An arginine on a helix marked the binding site of the target, a DUF982 domain-containing protein from Hyphomicrobiales. Beside this positive charge lay a largely nonpolar surface formed by two helices. The binder was a nanobody (VHH), and both chains were numbered sequentially, without an antibody numbering scheme. Nothing was measured experimentally; all structures and binding effects were computational predictions.

Target sequence: MWFQPPVSVMTDKPGLSISISSVERAAEQLLTWQESGPKWRLAVAACLDALGGKGTPDQARAAFVDAAKECGMWLGG

Starting nanobody: QLQLVESGGGLVQAGGSMRLSCAASRNIADDLMGWHRQAPGKQRELVAKILGNLTHYADSVKGRFTISRDNTKNTVYLQMNSLKVEDTAVYYCAAFDIYRFRDYWGQGTQVTVSS

A model of the two together, with the target as the first chain:
């Protein structure tokens, strides 16, 4: 399930970022983040809702951006 | 309310294998399920987590441990291979109910790896 624009997030390698353009990839990325807070939990729920047909890719994207900002990984998008 | 009960722990020699089970009192298909462990004198640490068909592992166990689940039995498993003495800990099953934002923990099961 695709969304636009892509969301850019940091990796554990200095100077290397990745671009996330799908709900499936956002969910995978969320699972790699070690600490979970309220925004992280909402993003997981939004991704599951979108994949299950109860939400939209855009809702999942917005929640993923909030989670990325919460954990300090957000770069753009 | 969700109850989680771990089983399958015990004593095993280094290099051996062991399978832990976590029985849940309700359907867990939509929950983020995980295994954590706590060694004496250390903080509890994540071992593995599973959400749908997505899995994530701590670096210290990658390639040796496999998390899985059987939704028809409401059970999560941890297959532990190539066990090391440093894997000795109490292993806890955890569930995060994503929609209620609640965490649930089991009582834990002891795993002891002898050299």
């Amino acid at each position: 399930m695709w969304f636009q624009p892509p969301v850019s997030v940091m990796t554990d390698k200095p100077g290397l970022s990745i671009s996330i353009s799908s709900v499936e990839r956002a969910a995978e990325q969320l699972l790699t983040w070690q600490e979970s807070g309220p925004k992280w939990r909402l993003a997981v729920a939004a991704c599951l809702d979108a994949l299950g047909g109860k939400g939209t890719p855009d809702q999942a994207r917005a929640a993923f951006v909030d989670a990325a900002k919460e954990c300090g990984m957000w770069l753009g998008g | 309310q969700l109850q989680l009960v771990e089983s399958g722990g015990g004593l095993v020699q280094a290099g051996g294998s062991m399978r832990l089970s976590c029985a849940a009192s309700r359907n867990i298909a939509d929950d983020l399920m995980g295994w954590h462990r706590q060694a004496p004198g250390k903080q509890r640490e994540l071992v593995a987590k599973i959400l749908g068909n997505l899995t994530h592992y701590a670096d210290s166990v990658k390639g040796r441990f496999t998390i899985s689940r059987d939704n028809t039995k409401n059970t999560v498993y941890l297959q532990m291979n190539s066990l090391k003495v440093e894997d000795t800990a109490v292993y806890y099953c955890a569930a995060f109910d994503i929609y209620r934002f609640r965490d649930y923990w089991g009582q834990g099961t002891q795993v002891t790896v002898s050299s």

In the starting complex, CDR3 residues F96, F101 and D103 surrounded that arginine, target R41, while I98 and Y99 lay further along the same helix. CDR1 residue L32 touched target W40, and CDR2 residues K49, L51, L54 and H56 gathered around target L31. Each mutant was built from and compared with the reference, the best design up to that point.

The first mutant was L51W+I98A. Binder L51 had packed against target L31, V44 and L48, and I98 against target V44 and A45. The pair was predicted to improve binding by a wide margin, and it became the reference. W51 spanned the helices at target A27 and V44, A98 kept A45, and binder L32 and F96 gained contact with V44, although Y99 lost its hydrogen bond to target D49. A larger ring and a smaller CDR3 side chain may together have seated the loops better.

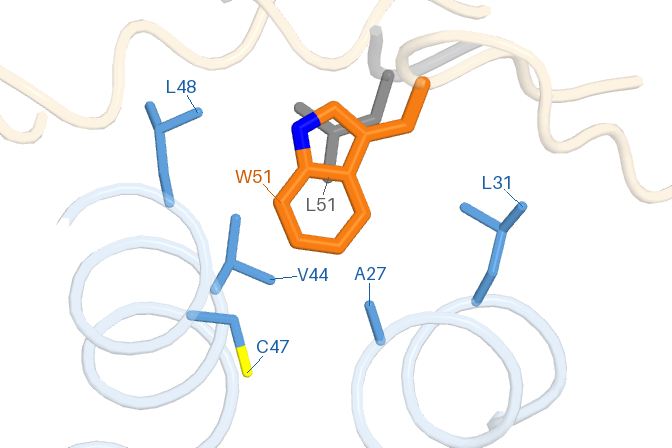
L51W is shown with target A27, L31, V44 and L48 (old side chain gray, new one orange, target residues blue). Here and below, any dashes link polar atoms that lie close in one sampled model; the text goes by what most predictions agree on, which may be fewer bonds.

D30K+L54K placed lysines where CDR1 residue D30 had touched target L48 and L54 had covered target A27 and E28. The model expected binding to fall, and the reference was kept. K54 formed a salt bridge with E28 but left A27, while K30 only grazed L48. An exposed ion pair perhaps failed to repay the lost packing.

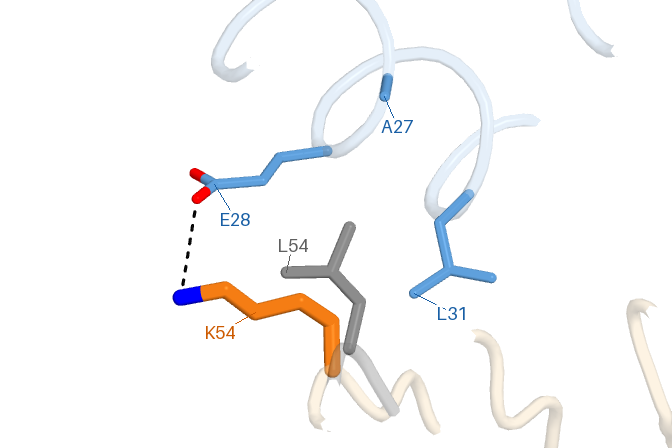
L54K is shown with target A27, E28 and L31.

W51L+F96L removed two rings, W51 from target A27 and V44, and F96 from target R41 and V44. Predicted affinity was diminished relative to the reference. L51 touched target L31 and L48, and L96 touched target W40 and R41. Neither reached V44, which binder L32 also left, so poorer coverage of this valine was a plausible cause, even though A98 now met it.

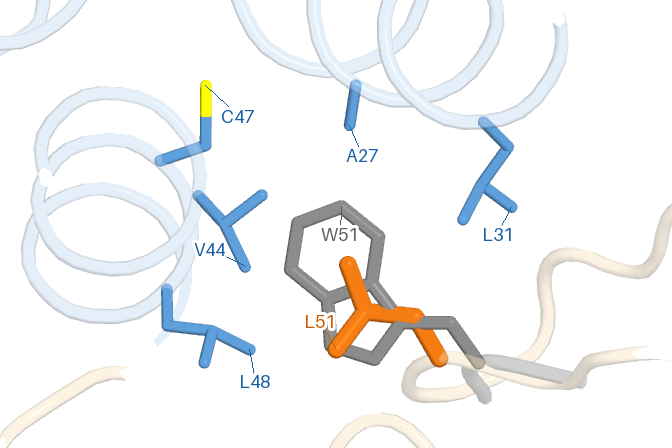
W51L is shown among target A27, L31, V44 and L48.

W51F+F101G shrank the ring lying on target A27 and V44 and deleted the side chain lying on target R41 and L42. With both changes included, the binder was predicted to fall far short of the reference. No reliable complex emerged. Reduced packing or a more flexible, glycine-containing CDR3 could have been responsible.

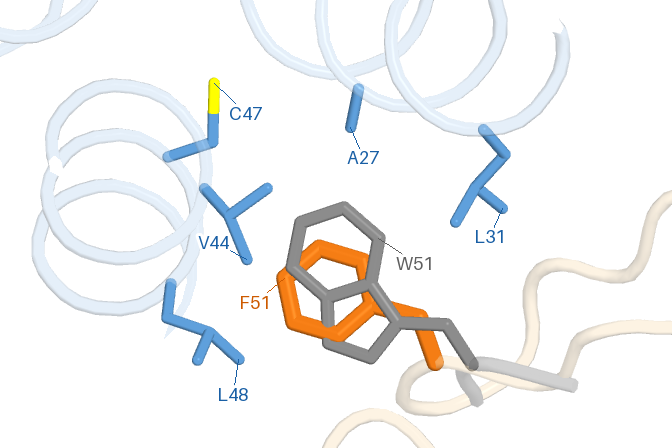
W51F is shown among target A27, L31, V44 and L48.

F101L changed only the phenylalanine that rested on target R41 and L42. This form of the binder was modelled to grip the target more tightly, and it became the reference. L101 kept L42 and no longer packed against R41. The contacts alone did not explain the gain, although a smaller side chain may have eased crowding beside the arginine.

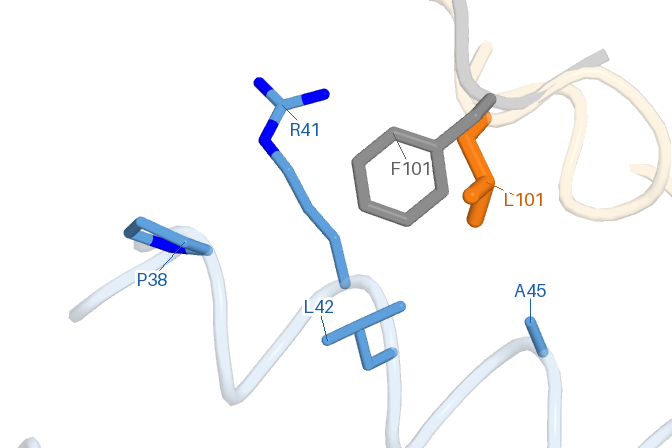
F101L is shown with target P38, R41, L42 and A45.

In L54P+F96L, the leucine had contacted target A27 and E28, and the phenylalanine target W40, R41 and V44. The mutant was expected to bind far less avidly than the reference, and its position on the target was uncertain. Proline may have distorted CDR2, compounding the loss of the CDR3 ring.

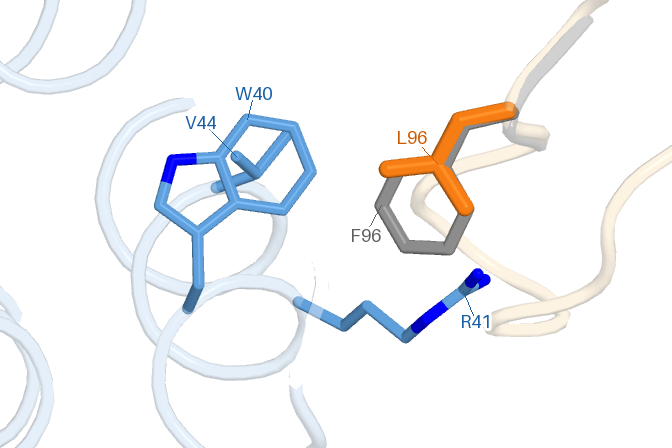
F96L is shown with target W40, R41 and V44.

L101W enlarged the leucine that touched target L42. The change was predicted to impair binding severely. W101 still met L42, and Y99 regained its hydrogen bond to target D49, but binder D30 and L32 lost target L48 and V44, which W51 and A98 picked up. These mixed shifts gave no clear cause, though the result fitted a dislike of bulky rings at position 101.

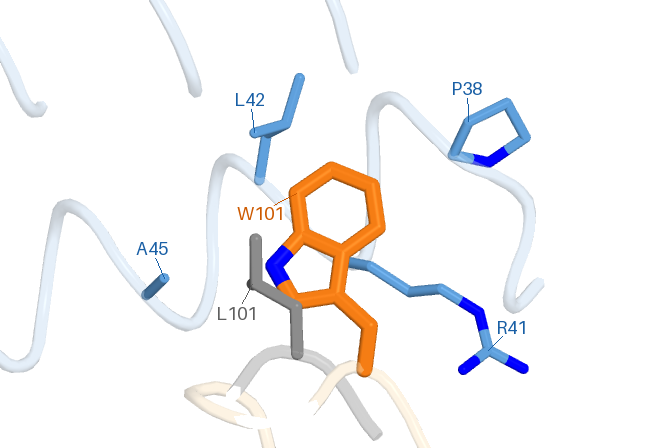
L101W is shown with target P38, R41, L42 and A45.

D30I+L32Y altered CDR1, where D30 had met target L48 and L32 had nestled among target L31, W40 and V44. The model expected binding to fall sharply and could not settle on a bound arrangement. Tyrosine may have been too large for the leucine's space, but the two changes were not separated.

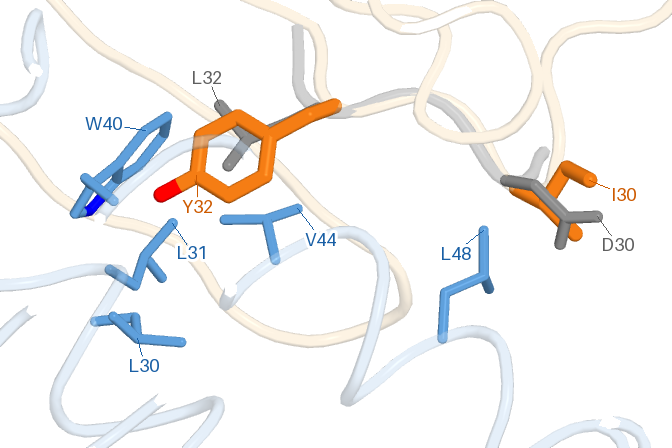
D30I+L32Y is shown with target L31, W40, V44 and L48.

Y99N+L101D put small polar side chains where Y99 had packed against target L48 and L101 against target L42. Computed affinity was improved over the reference, and both changes were carried forward. D101 made a salt bridge and a backbone hydrogen bond with target R41, N99 merely brushed target D49, and A98 gained target V44. Charge pairing with the arginine was the likeliest explanation, although neither change was tested alone.

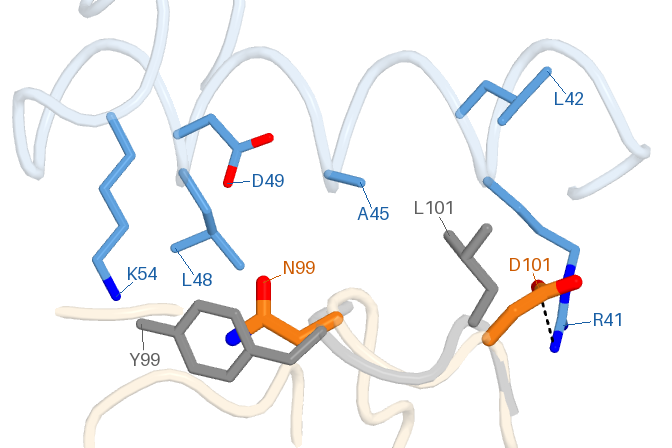
Y99N+L101D is shown with target R41, L42, L48 and D49.

H56Y+D103Q replaced the histidine lying on target L31 and T32 and an aspartate paired with target R41. As long as both changes were present, the binder was expected to underperform the reference. Y56 kept its packing and added a hydrogen bond to target Q34, whereas Q103 had no stable partner. The lost salt bridge seemingly outweighed the new bond.

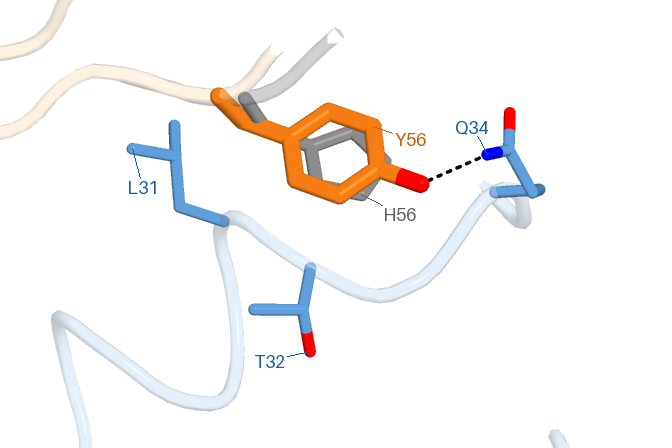
H56Y is shown with target L31, T32 and Q34.

F96Q+D101W exchanged the ring on target W40, R41 and V44 for an amide, and an aspartate bonded to R41 for an indole. This form was predicted to hold the target far less tightly. No trustworthy structure was obtained, but the arginine had presumably lost both nonpolar cover and a countercharge.

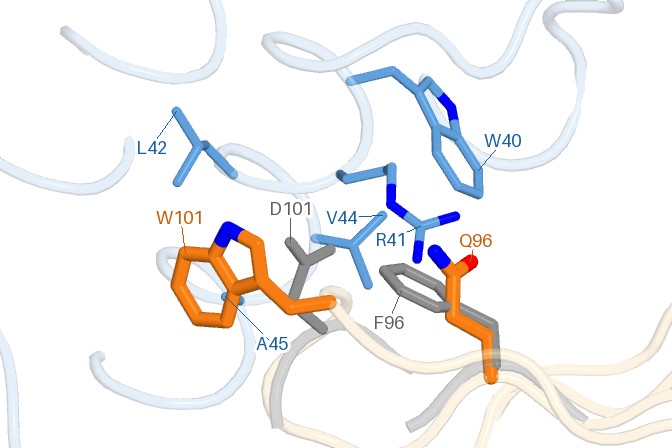
F96Q+D101W is laid onto the earlier design's pose, beside target W40, R41, L42 and V44.

W51Y+F96R changed both rings flanking target V44, of which W51 also touched target A27 and L48, and F96 target W40 and R41. The mutant was expected to bind much less avidly than the reference and could not be placed with confidence. R96 may have repelled target R41, and tyrosine offered less nonpolar surface than tryptophan.

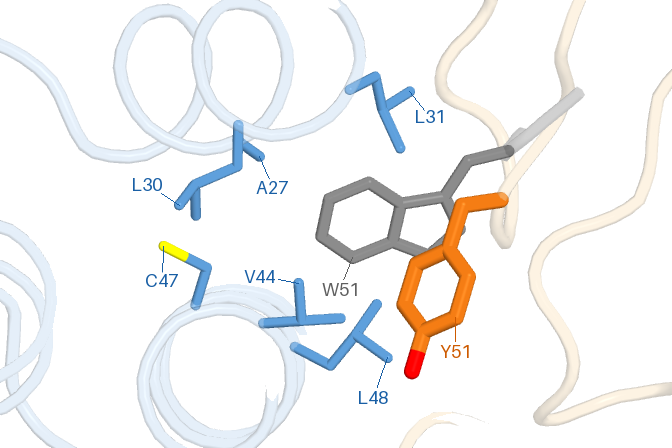
W51Y is shown among target A27, L31, V44 and L48.

L32W enlarged only the CDR1 leucine, which now lay against target L31 and W40. It greatly weakened predicted binding, and no dependable contacts could be assigned. As with the earlier mutant carrying tyrosine here, the space appeared too tight for a large ring.

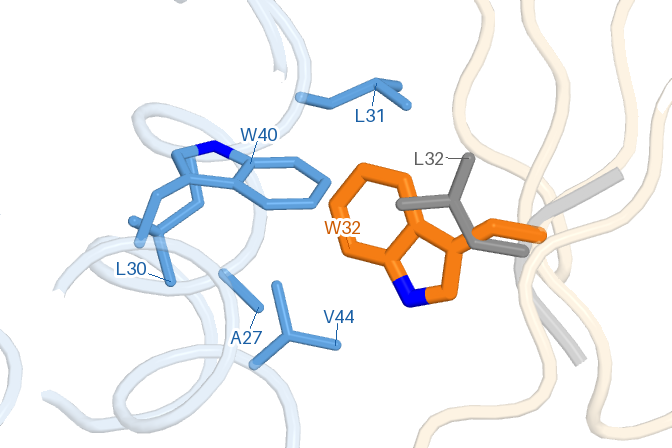
L32W is shown among target L30, L31, W40 and V44.

D101Y replaced the aspartate that held target R41 through a salt bridge and a backbone hydrogen bond. The model expected a steep drop in binding. Y101 packed against target R41 and L42, much as the original phenylalanine had, but made neither polar bond. Aromatic packing was apparently a poor substitute for a compact negative charge.

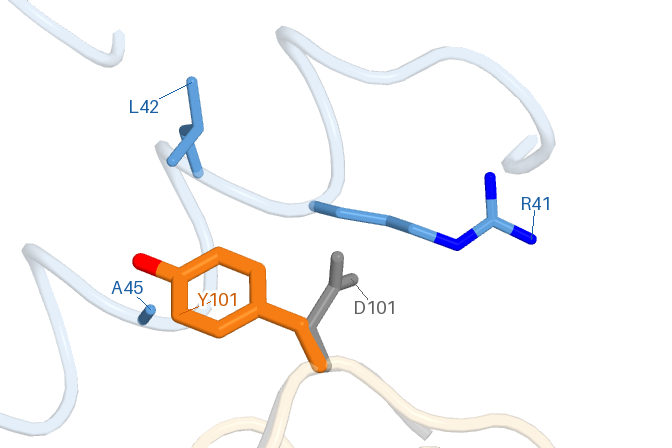
D101Y is shown with target R41, L42 and A45.

In D30Y+F96E, the aspartate had only skimmed target L48, whereas the phenylalanine had covered target W40, R41 and V44. Predicted affinity was greatly diminished, and the binding mode was unresolved. Forcing a carboxylate against nonpolar surface may have been costly, with the tyrosine's share unknown.

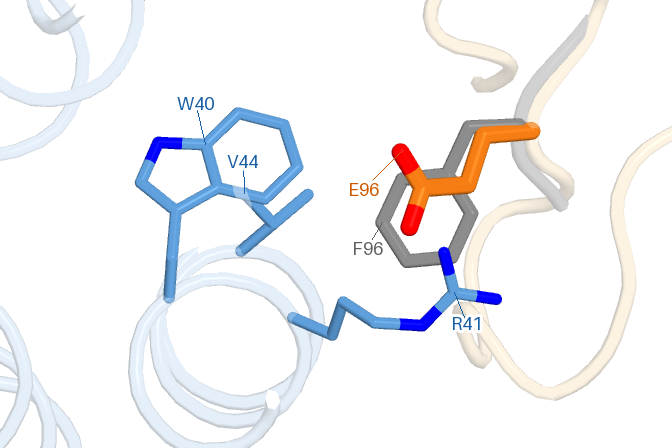
F96E is laid onto the earlier design's pose, beside target W40, R41 and V44.

W51L+H56F changed CDR2 at the tryptophan on target A27, V44 and L48 and the histidine on target L31 and T32. With this pair included, the binder was predicted to trail the reference badly, and no convincing complex formed. Leucine may have bridged the helices less well, although loss of the polar histidine could also have mattered.

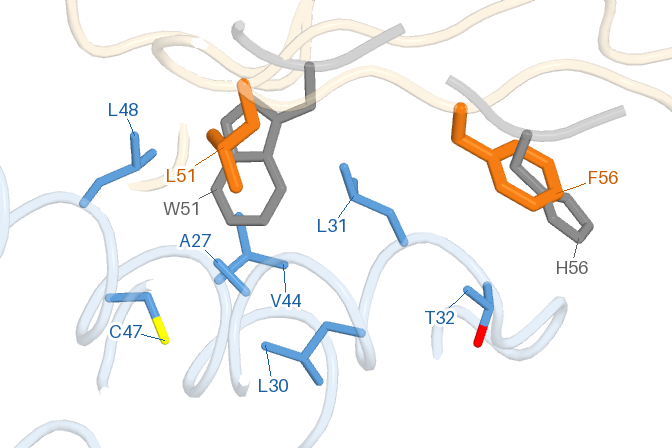
W51L+H56F is shown with target A27, L31, T32, V44 and L48.

H56Y+D103E enlarged the ring on target L31 and T32 and lengthened an acid paired with target R41. This form was modelled to grip less tightly than the reference. Y56 retained both contacts, but E103 scarcely touched R41. Because the charge was conserved, the salt bridge seemed to depend on the shorter reach of aspartate.

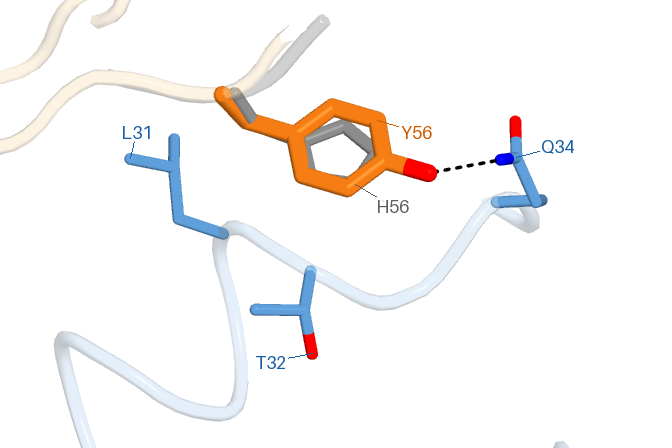
H56Y is shown beside target L31, T32 and Q34.

F96E by itself replaced the ring on target W40, R41 and V44. The mutant was expected to bind far less avidly than the reference and had no well-defined bound orientation. This change was therefore damaging even without D30Y. Despite the nearby arginine, the position appeared to need nonpolar packing more than another acid.

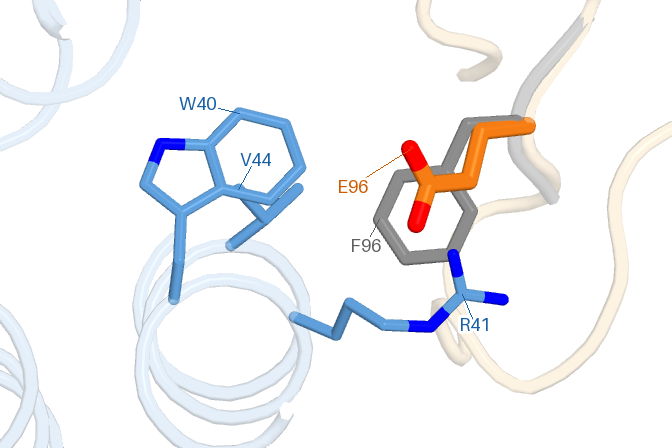
F96E is overlaid on the earlier design's pose, with target W40, R41 and V44.

W51L+F96W reduced the side chain on target A27, V44 and L48 and enlarged the one on target W40, R41 and V44. The pair was predicted to impair binding severely, leaving no credible interface to inspect. Extra bulk in CDR3 apparently could not replace that removed from CDR2, and may itself have fitted poorly.

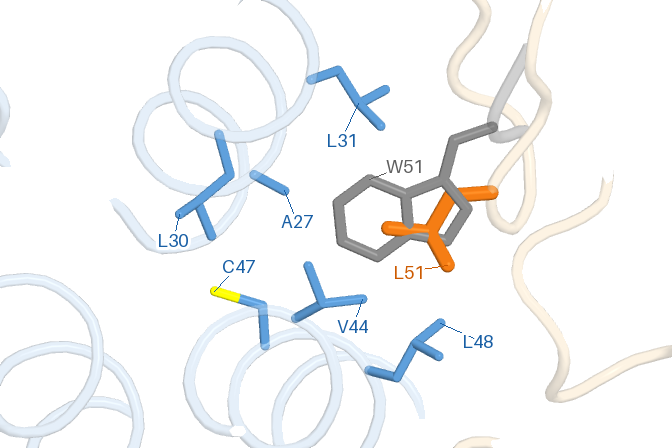
W51L is shown with target A27, L31, V44 and L48.

The best design overall carried L51W+I98A+Y99N+F101D. It was predicted to bind far better than the starting nanobody, and its interface was modelled with confidence.

Final nanobody: QLQLVESGGGLVQAGGSMRLSCAASRNIADDLMGWHRQAPGKQRELVAKIWGNLTHYADSVKGRFTISRDNTKNTVYLQMNSLKVEDTAVYYCAAFDANRDRDYWGQGTQVTVSS

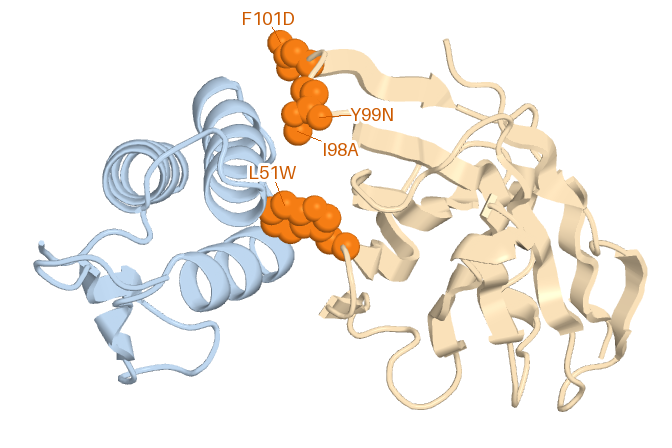
The final complex is shown with the target pale blue, the binder pale orange and the side chains that differ from the start as orange spheres.

The predictions favored a closely fitted nonpolar core with short acids at its edge. The core comprised binder W51 across target A27, V44 and L48, F96 against target W40, R41 and V44, and L32 against target L31 and W40, with a small A98 alongside. Support for W51 and A98 came only from paired changes. At the edge, binder D101 and D103 both formed salt bridges with target R41. Binder L54 and H56 covered the other helix, where K49, which was never varied, hydrogen-bonded to the backbone of target L31 and W33.

The predictions disfavored large rings at binder positions 32 and 101 and an acid at 96, as well as every paired change that removed W51, L54, H56, F96 or D103. An added polar bond was not enough when existing packing or an existing salt bridge was given up elsewhere, with the exception of the mutant that brought a second aspartate to target R41.